# Mutating a minibinder against a Nocardioides winged helix-turn-helix protein

The target was a winged helix-turn-helix domain-containing protein from unclassified Nocardioides, possibly just one domain of it.

Target sequence: MIEVQDVRLDPDGRRAWRGEEEITFSRKEFDLVHALIARAGDIVTREELMRDVWHASFWTSSKTIDVHLGWVRRKLGDDSRRPHLISTIRGKGLRFETR

Starting binder: MIISAGMTEEELKRIGEKYDEDDVFDRMLAFAQQPKYSKEEKKEALRILRKHASESDHQKEQYDYVMKFIDEQ

Predicted complex (target, then binder):
Amino acid sequence: MIEVQDVRLDPDGRRAWRGEEEITFSRKEFDLVHALIARAGDIVTREELMRDVWHASFWTSSKTIDVHLGWVRRKLGDDSRRPHLISTIRGKGLRFETR
Amino acid sequence: MIISAGMTEEELKRIGEKYDEDDVFDRMLAFAQQPKYSKEEKKEALRILRKHASESDHQKEQYDYVMKFIDEQ
Repeated sequence: MIEVQDVRLDPDGRRAWRGEEEITFSRKEFDLVHALIARAGDIVTREELMRDVWHASFWTSSKTIDVHLGWVRRKLGDDSRRPHLISTIRGKGLRFETR
Repeated sequence: MIISAGMTEEELKRIGEKYDEDDVFDRMLAFAQQPKYSKEEKKEALRILRKHASESDHQKEQYDYVMKFIDEQ
């Protein structure tokens, strides 16, 4: 069980929560969140995500990552107002915020 | 996998039946970004693929996204 802020992730059971609400992620959405929250506070590069979540598939692009991220943010209720959970670090990658 | 223009309906059927929803979506989005196919060619391939894919709400949203992406080109 990984918990950062009010997000909890169970990698073995493939389950996730925001506060008391269970969130149903698609397979890629879950894998994306897992890759970020396991390294919360650190920048995960887009190259690392392509390798680790999309397994270096030749059809994958930054556009693909951004589309799945958009759906993740919507399901988490993560907007720029509060709280901010997943940040885009321009030119570097993504970060699951610790605070 | 959608890797070129000229895929037959049979090939698209196999892709829609065989692969995970997110993998199908990722392939369709990559296909839709290729500039050498017309909007109509892209939409027709997507319509055929949808006929042979799952009916989940998630996949419906995925197809709607790609269709809108094509329309906005």

Nothing was measured in a lab: every structure and outcome here was a computer prediction.

## Round 1: D23A+F69Q

D23A+F69Q made the binder far less likely to bind, by the model. Binder Asp23 had formed salt bridges with target Arg27 and Lys28, while Phe69 lay against target Lys63. The mutations removed both a charge and an aromatic ring, but no reliable complex emerged to show which mattered.

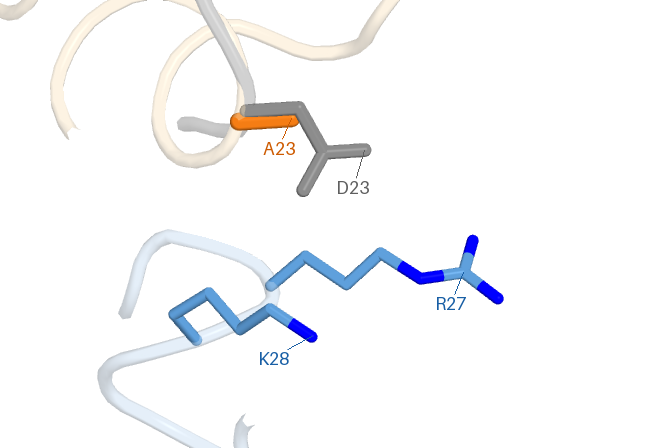
D23A beside target Arg27 and Lys28, with the old side chain gray, the new one orange and target residues blue. In every panel, a dashed line is a polar contact in that particular model; only those that persist from model to model count as bonds in the text.

## Round 2: R27K+Q62A

R27K+Q62A ranked lower than the starting design, which remained the parent. Binder Arg27 had rested on target Trp59, and Gln62 on target Trp71. Lysine and alanine may have covered those rings less well, though the mutant's placement was too uncertain to tell.

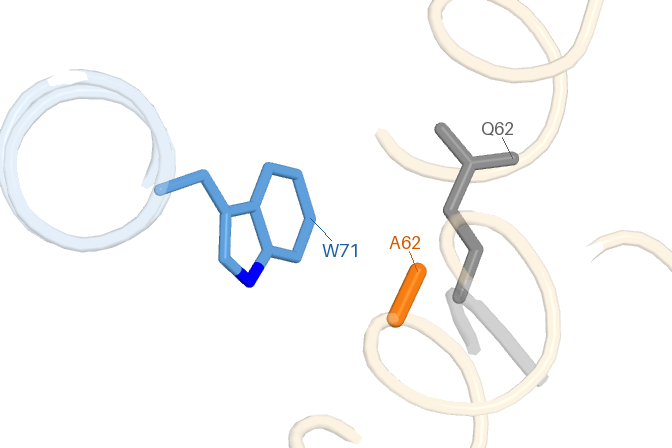
Q62A with target Trp71.

## Round 3: D20E+F25H

The predicted effect of D20E+F25H was strongly negative, and the docking became unreliable. Binder Asp20 had paired with target Arg27, and Phe25 had nestled against target Val67, His68 and Trp71. Glutamate kept the charge with a longer reach, while the more polar histidine plausibly suited that largely hydrophobic patch poorly.

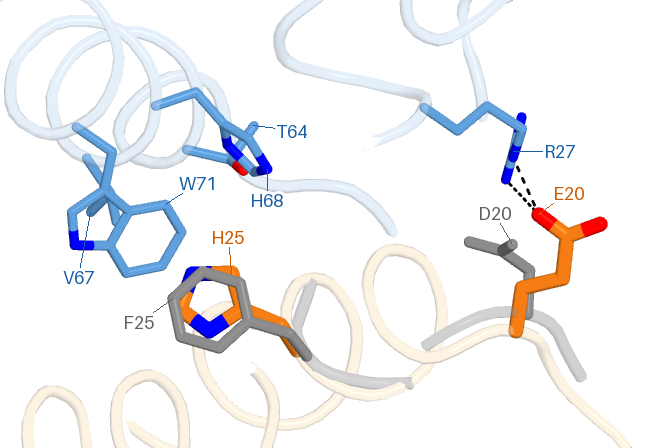
F25H and D20E with target Arg27, Thr64, Val67, His68 and Trp71.

## Round 4: R27K+E61I

R27K+E61I gave a poorer predicted binder, again without a dependable structure. Binder Glu61 had touched target Trp71 and formed a salt bridge with target Arg74, which isoleucine could not do. The accompanying lysine, at the position facing target Trp59, might also have contributed.

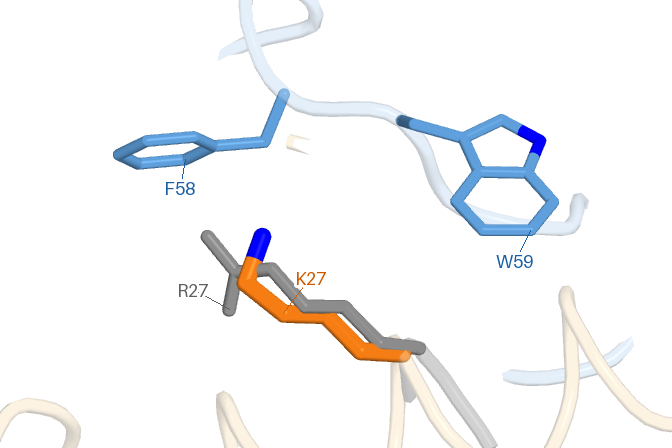
R27K with target Phe58 and Trp59.

## Round 5: D23Q+F69Q

D23Q+F69Q was computed to be highly unfavorable, and the binder found no convincing position. Glutamine could hydrogen bond but lacked Asp23's charge for pairing with target Arg27 and Lys28. As in round 1, the binder also lost the Phe69 ring beside target Lys63.

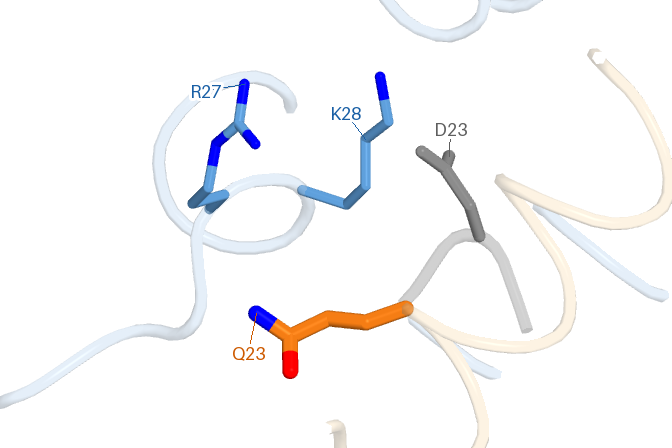
D23Q with target Arg27 and Lys28.

## Round 6: R27I+Q33E

R27I+Q33E ranked higher and became the parent. Binder Ile27 kept arginine's contact with target Trp59, now with a wholly nonpolar side chain. Gln33 had leaned on target Lys63, whereas Glu33 hydrogen bonded to target Ser61 and Ser62. Binder Asp26 also gained a salt bridge with target Lys28 and a hydrogen bond to target Thr64. Both mutations made the binder more negative, which may have suited this basic surface.

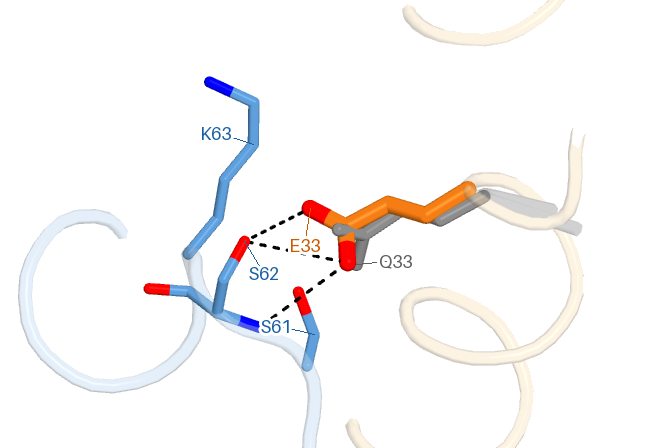
Q33E with target Ser61, Ser62 and Lys63.

## Round 7: D23P+F69Q

D23P+F69Q fell far below the new parent in rank, with no trustworthy complex. Proline could not pair with target Arg27 or Lys28 and may have disturbed the binder's second helix. Since every Asp23 mutation came with F69Q, the lost ring at target Lys63 remained another possible cause.

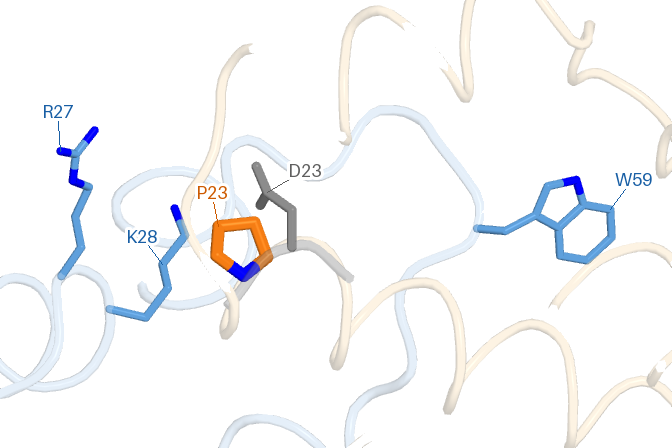
D23P with target Arg27, Lys28 and Trp59.

## Round 8: D22Y+D26E

With D22Y+D26E, the model judged binding much less likely. Binder Asp22 had hydrogen bonded to target Ser26 and the backbone of target Arg27 and Lys28. Binder Asp26 had paired with that lysine and hydrogen bonded to target Trp54, Thr64 and His68. Such networks depend on exact reach, so larger side chains probably fitted badly, though no reliable structure confirmed this.

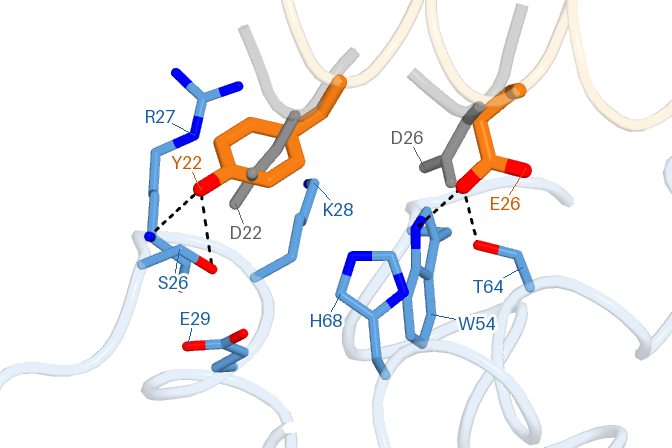
D26E and D22Y with target Ser26, Arg27, Lys28, Glu29, Trp54, Thr64 and His68.

## Round 9: M1P+G6D

M1P+G6D produced a far better predicted binder and was carried forward. Neither original residue had held a steady contact, and Asp6 made none either. Pro1, however, settled against target Trp59, and binder Ile2 joined it against target Phe58 and Trp59. Proline stacks well on aromatic rings, so the N-terminus may have become an extra anchor, although G6D could have helped indirectly.

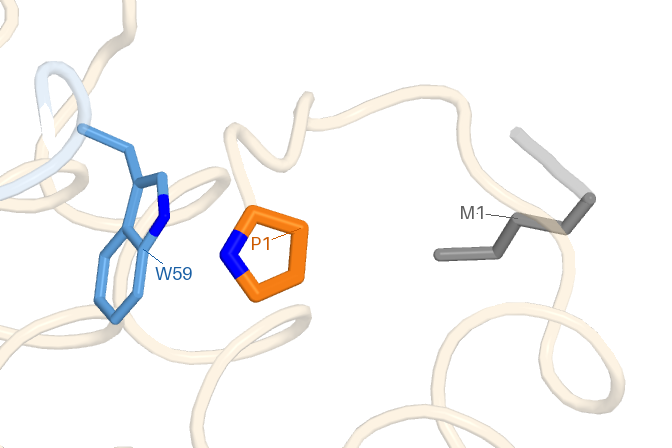
M1P with target Trp59, showing the old binder laid onto the new pose.

## Round 10: L12A+G16A

The predicted effect of L12A+G16A was positive, making this the next parent. Both positions lay in the binder's first helix, with no steady target contact before or after. Binder Asp20 gained close contact with target Arg27, while binder His58 lost target Trp71, which hardly explained the result. Alanine in place of glycine may have steadied the helix.

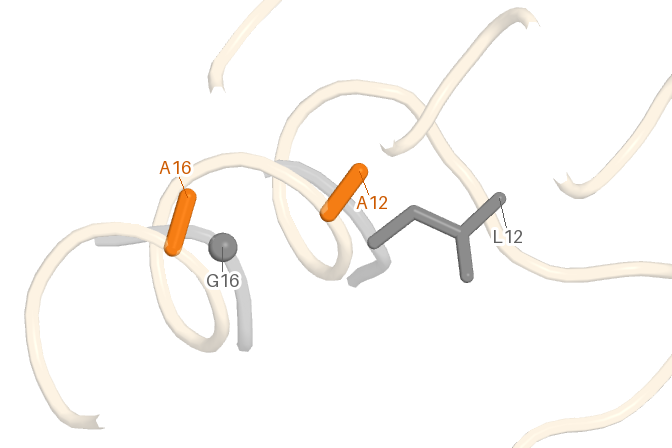
L12A and G16A, with no target residue close enough to be drawn.

## Round 11: E33K

E33K alone was computed to be very unfavorable. In the parent, binder Glu33 had hydrogen bonded to target Ser61 and lain against target Lys63. Lys33 still touched the serine but lost both of those interactions, consistent with repulsion between the two lysines.

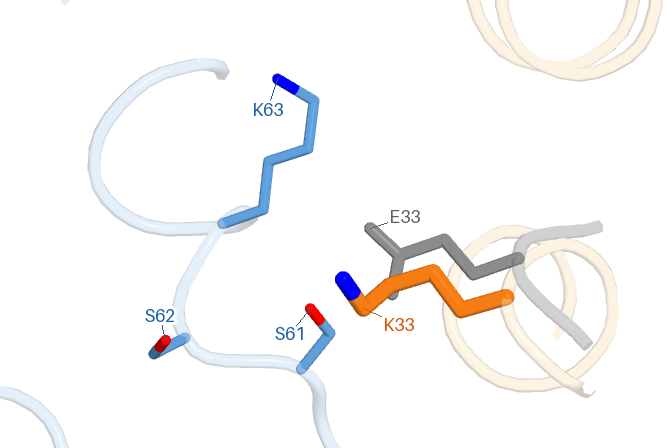
E33K with target Ser61, Ser62 and Lys63.

## Round 12: F25M+I27M

F25M+I27M ranked below the parent. Binder Met25 retained target Val67 and Trp71 but lost His68, while Met27 still met target Trp59. Binder Pro1 left that tryptophan, and binder Asp26 lost its bonds to target Lys28 and Thr64. Flexible methionines perhaps positioned the helix less precisely than the stiffer residues had.

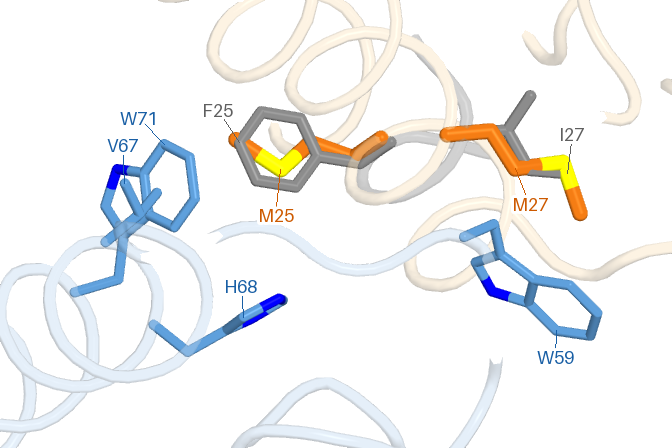
F25M and I27M with target Trp59, Val67, His68 and Trp71.

## Round 13: D20N+L29I

D20N+L29I yielded a much poorer predicted binder. Neutral Asn20 only grazed target Arg27, and binder Asp23 also lost its salt bridge to that arginine. Ile29 failed to keep leucine's contacts with target Ser61 and Lys63, perhaps because it branches closer to the backbone. Either mutation could have driven the drop.

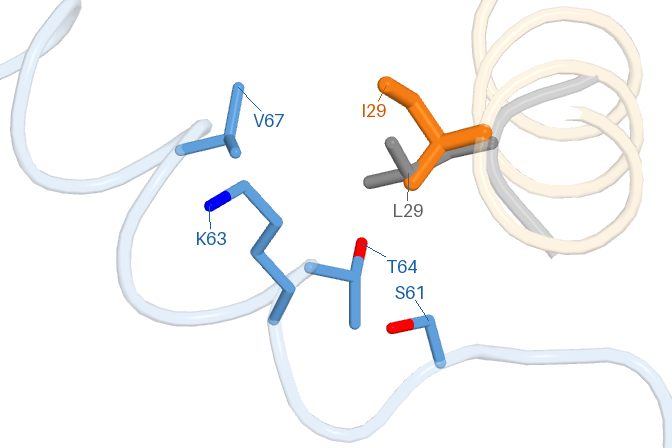
L29I with target Ser61, Lys63, Thr64 and Val67.

## Round 14: P1M+A30K

By the model, P1M+A30K was less likely to bind. Binder Met1 gave up proline's seat on target Trp59 and merely brushed target Phe58. Lys30 contacted target Trp59 and Thr60, where alanine had met Thr60 and Ser61. Binder Asp26 also lost its salt bridge with target Lys28, suggesting a small shift at the interface.

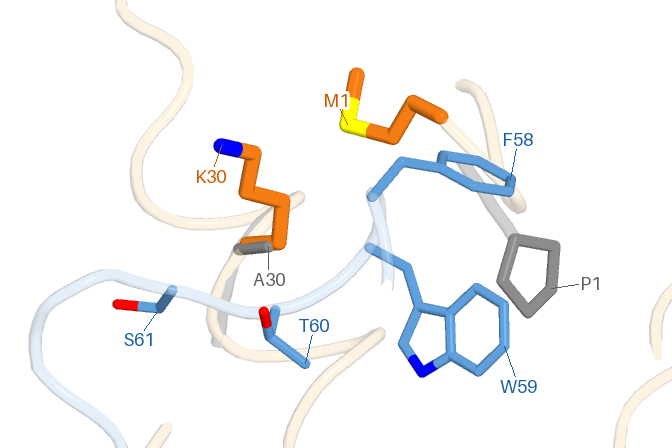
A30K and P1M with target Phe58, Trp59, Thr60 and Ser61.

## Round 15: A30Q

A30Q had a negative predicted effect. Binder Gln30 gained a hydrogen bond to the backbone of target Phe58 and reached target Trp59, but lost alanine's contact with target Ser61. Binder Pro1 came off the tryptophan as binder Tyr19 moved in. As with lysine, a longer side chain here may have crowded the target loop.

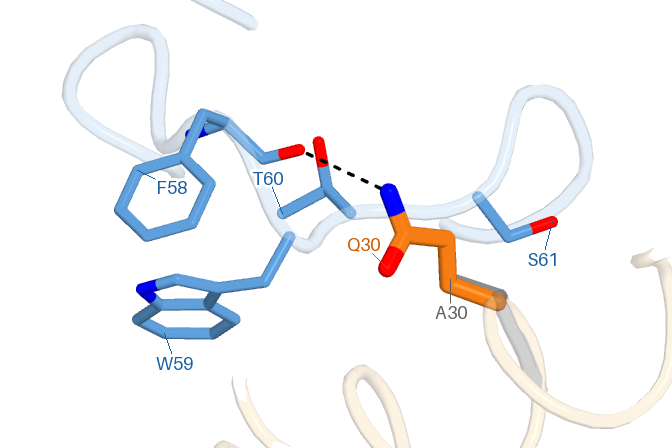
A30Q with target Phe58, Trp59, Thr60 and Ser61.

## Round 16: P1M+E33Q

P1M+E33Q ranked lower than the parent. Unlike proline, binder Met1 found no lasting contact with target Trp59. Gln33 kept glutamate's hydrogen bond to target Ser61 and its contact with target Lys63, but lacked the complementary charge. Both losses were plausible causes.

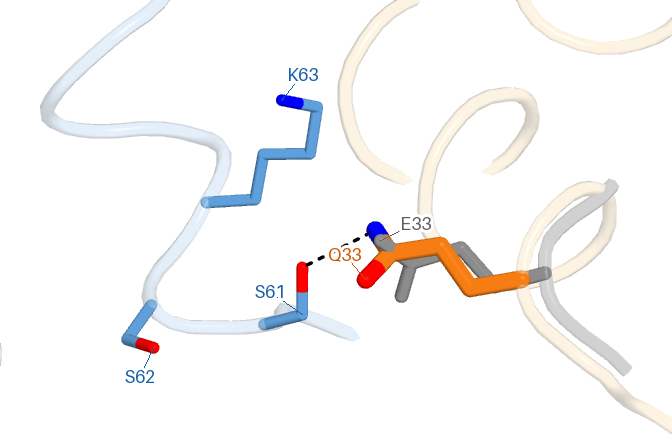
E33Q with target Ser61, Ser62 and Lys63.

## Round 17: L29F

L29F was computed to be favorable and joined the parent. Binder Leu29 had touched target Ser61 and Lys63, and phenylalanine extended this to target Thr64 and Val67. Binder Glu33 gained a salt bridge with target Lys63 as binder Phe69 lost contact with it. The larger ring apparently filled the space better than leucine or isoleucine.

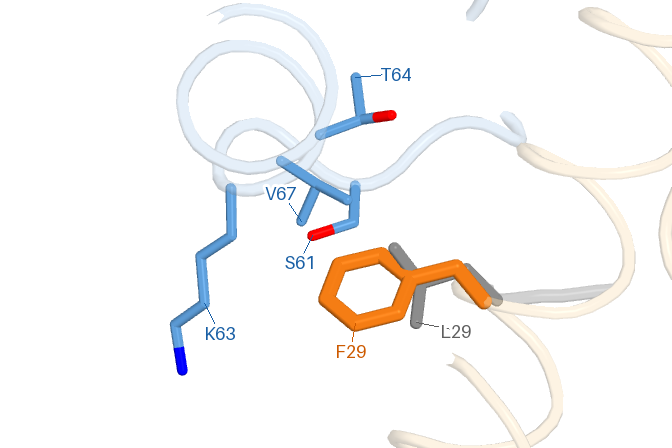
L29F with target Ser61, Lys63, Thr64 and Val67.

## Round 18: I2A+Q62E

I2A+Q62E ranked far lower. Binder Ile2 had covered target Phe58 and Trp59, whereas alanine scarcely reached the tryptophan, and binder Pro1 lost it too. Glu62 still lay against target Trp71, as glutamine had. The contacts pointed toward a loosened N-terminus, although the added charge could also have hurt.

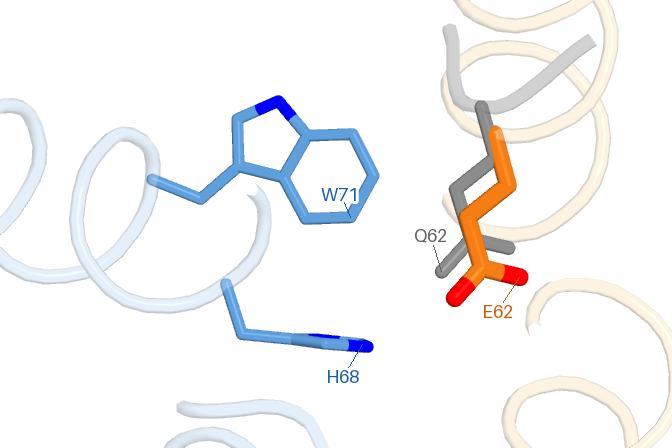
Q62E with target His68 and Trp71.

## Round 19: I2V+E61I

I2V+E61I made a poorer predicted binder. The shorter Val2 kept target Trp59 but lost target Phe58, and binder Pro1 again slipped off the tryptophan. Ile61 traded glutamate's salt bridge with target Arg74 for only a faint contact with target Trp71. Both mutations thus gave up plausibly useful interactions.

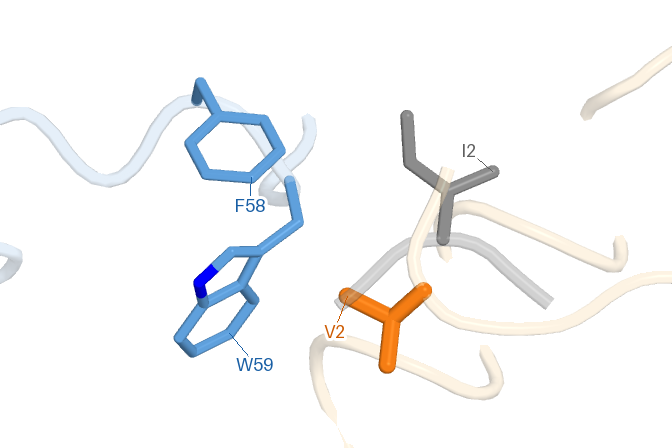
I2V with target Phe58 and Trp59.

## The best design and what the predictions favored

The round 17 design, carrying M1P+G6D+L12A+G16A+R27I+Q33E+L29F, ranked far above the start and had a confidently predicted interface.

Final binder: PIISADMTEEEAKRIAEKYDEDDVFDIMFAFAEQPKYSKEEKKEALRILRKHASESDHQKEQYDYVMKFIDEQ

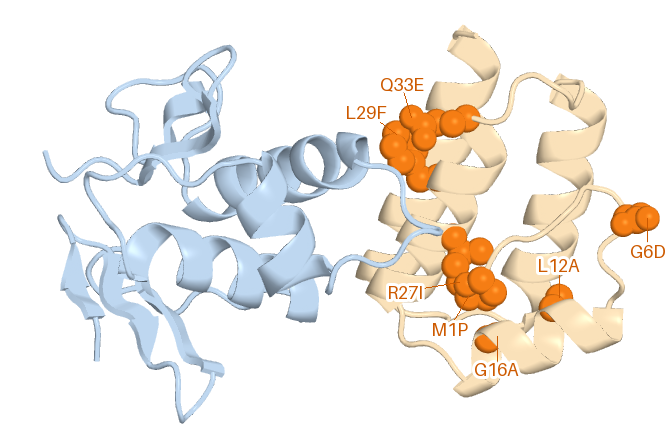
The final complex, with the target pale blue, the binder pale orange and side chains differing from the start as orange spheres.

The predictions favored acidic side chains opposite the target's basic ones: binder Asp20 and Asp23 at target Arg27, Asp23 and Asp26 at target Lys28, Glu33 at target Lys63, and Glu61 at target Arg74. Short aspartates at binder positions 22 and 26 carried much of the hydrogen bonding.

They also favored nonpolar cover for the target's exposed rings. Binder Pro1, Ile2 and Ile27 gathered around target Trp59, with Ile2 reaching target Phe58. Binder Phe25 and Tyr65 covered target Val67 and Trp71, and Phe29 filled the space from target Ser61 to Val67.

The clearest things to avoid, from single mutations, were a positive charge at binder position 33 and a long side chain such as glutamine at 30. Paired mutations argued more tentatively against neutralizing the interface acids, enlarging Asp22 or Asp26, replacing Pro1 or Phe25, and shortening Ile2.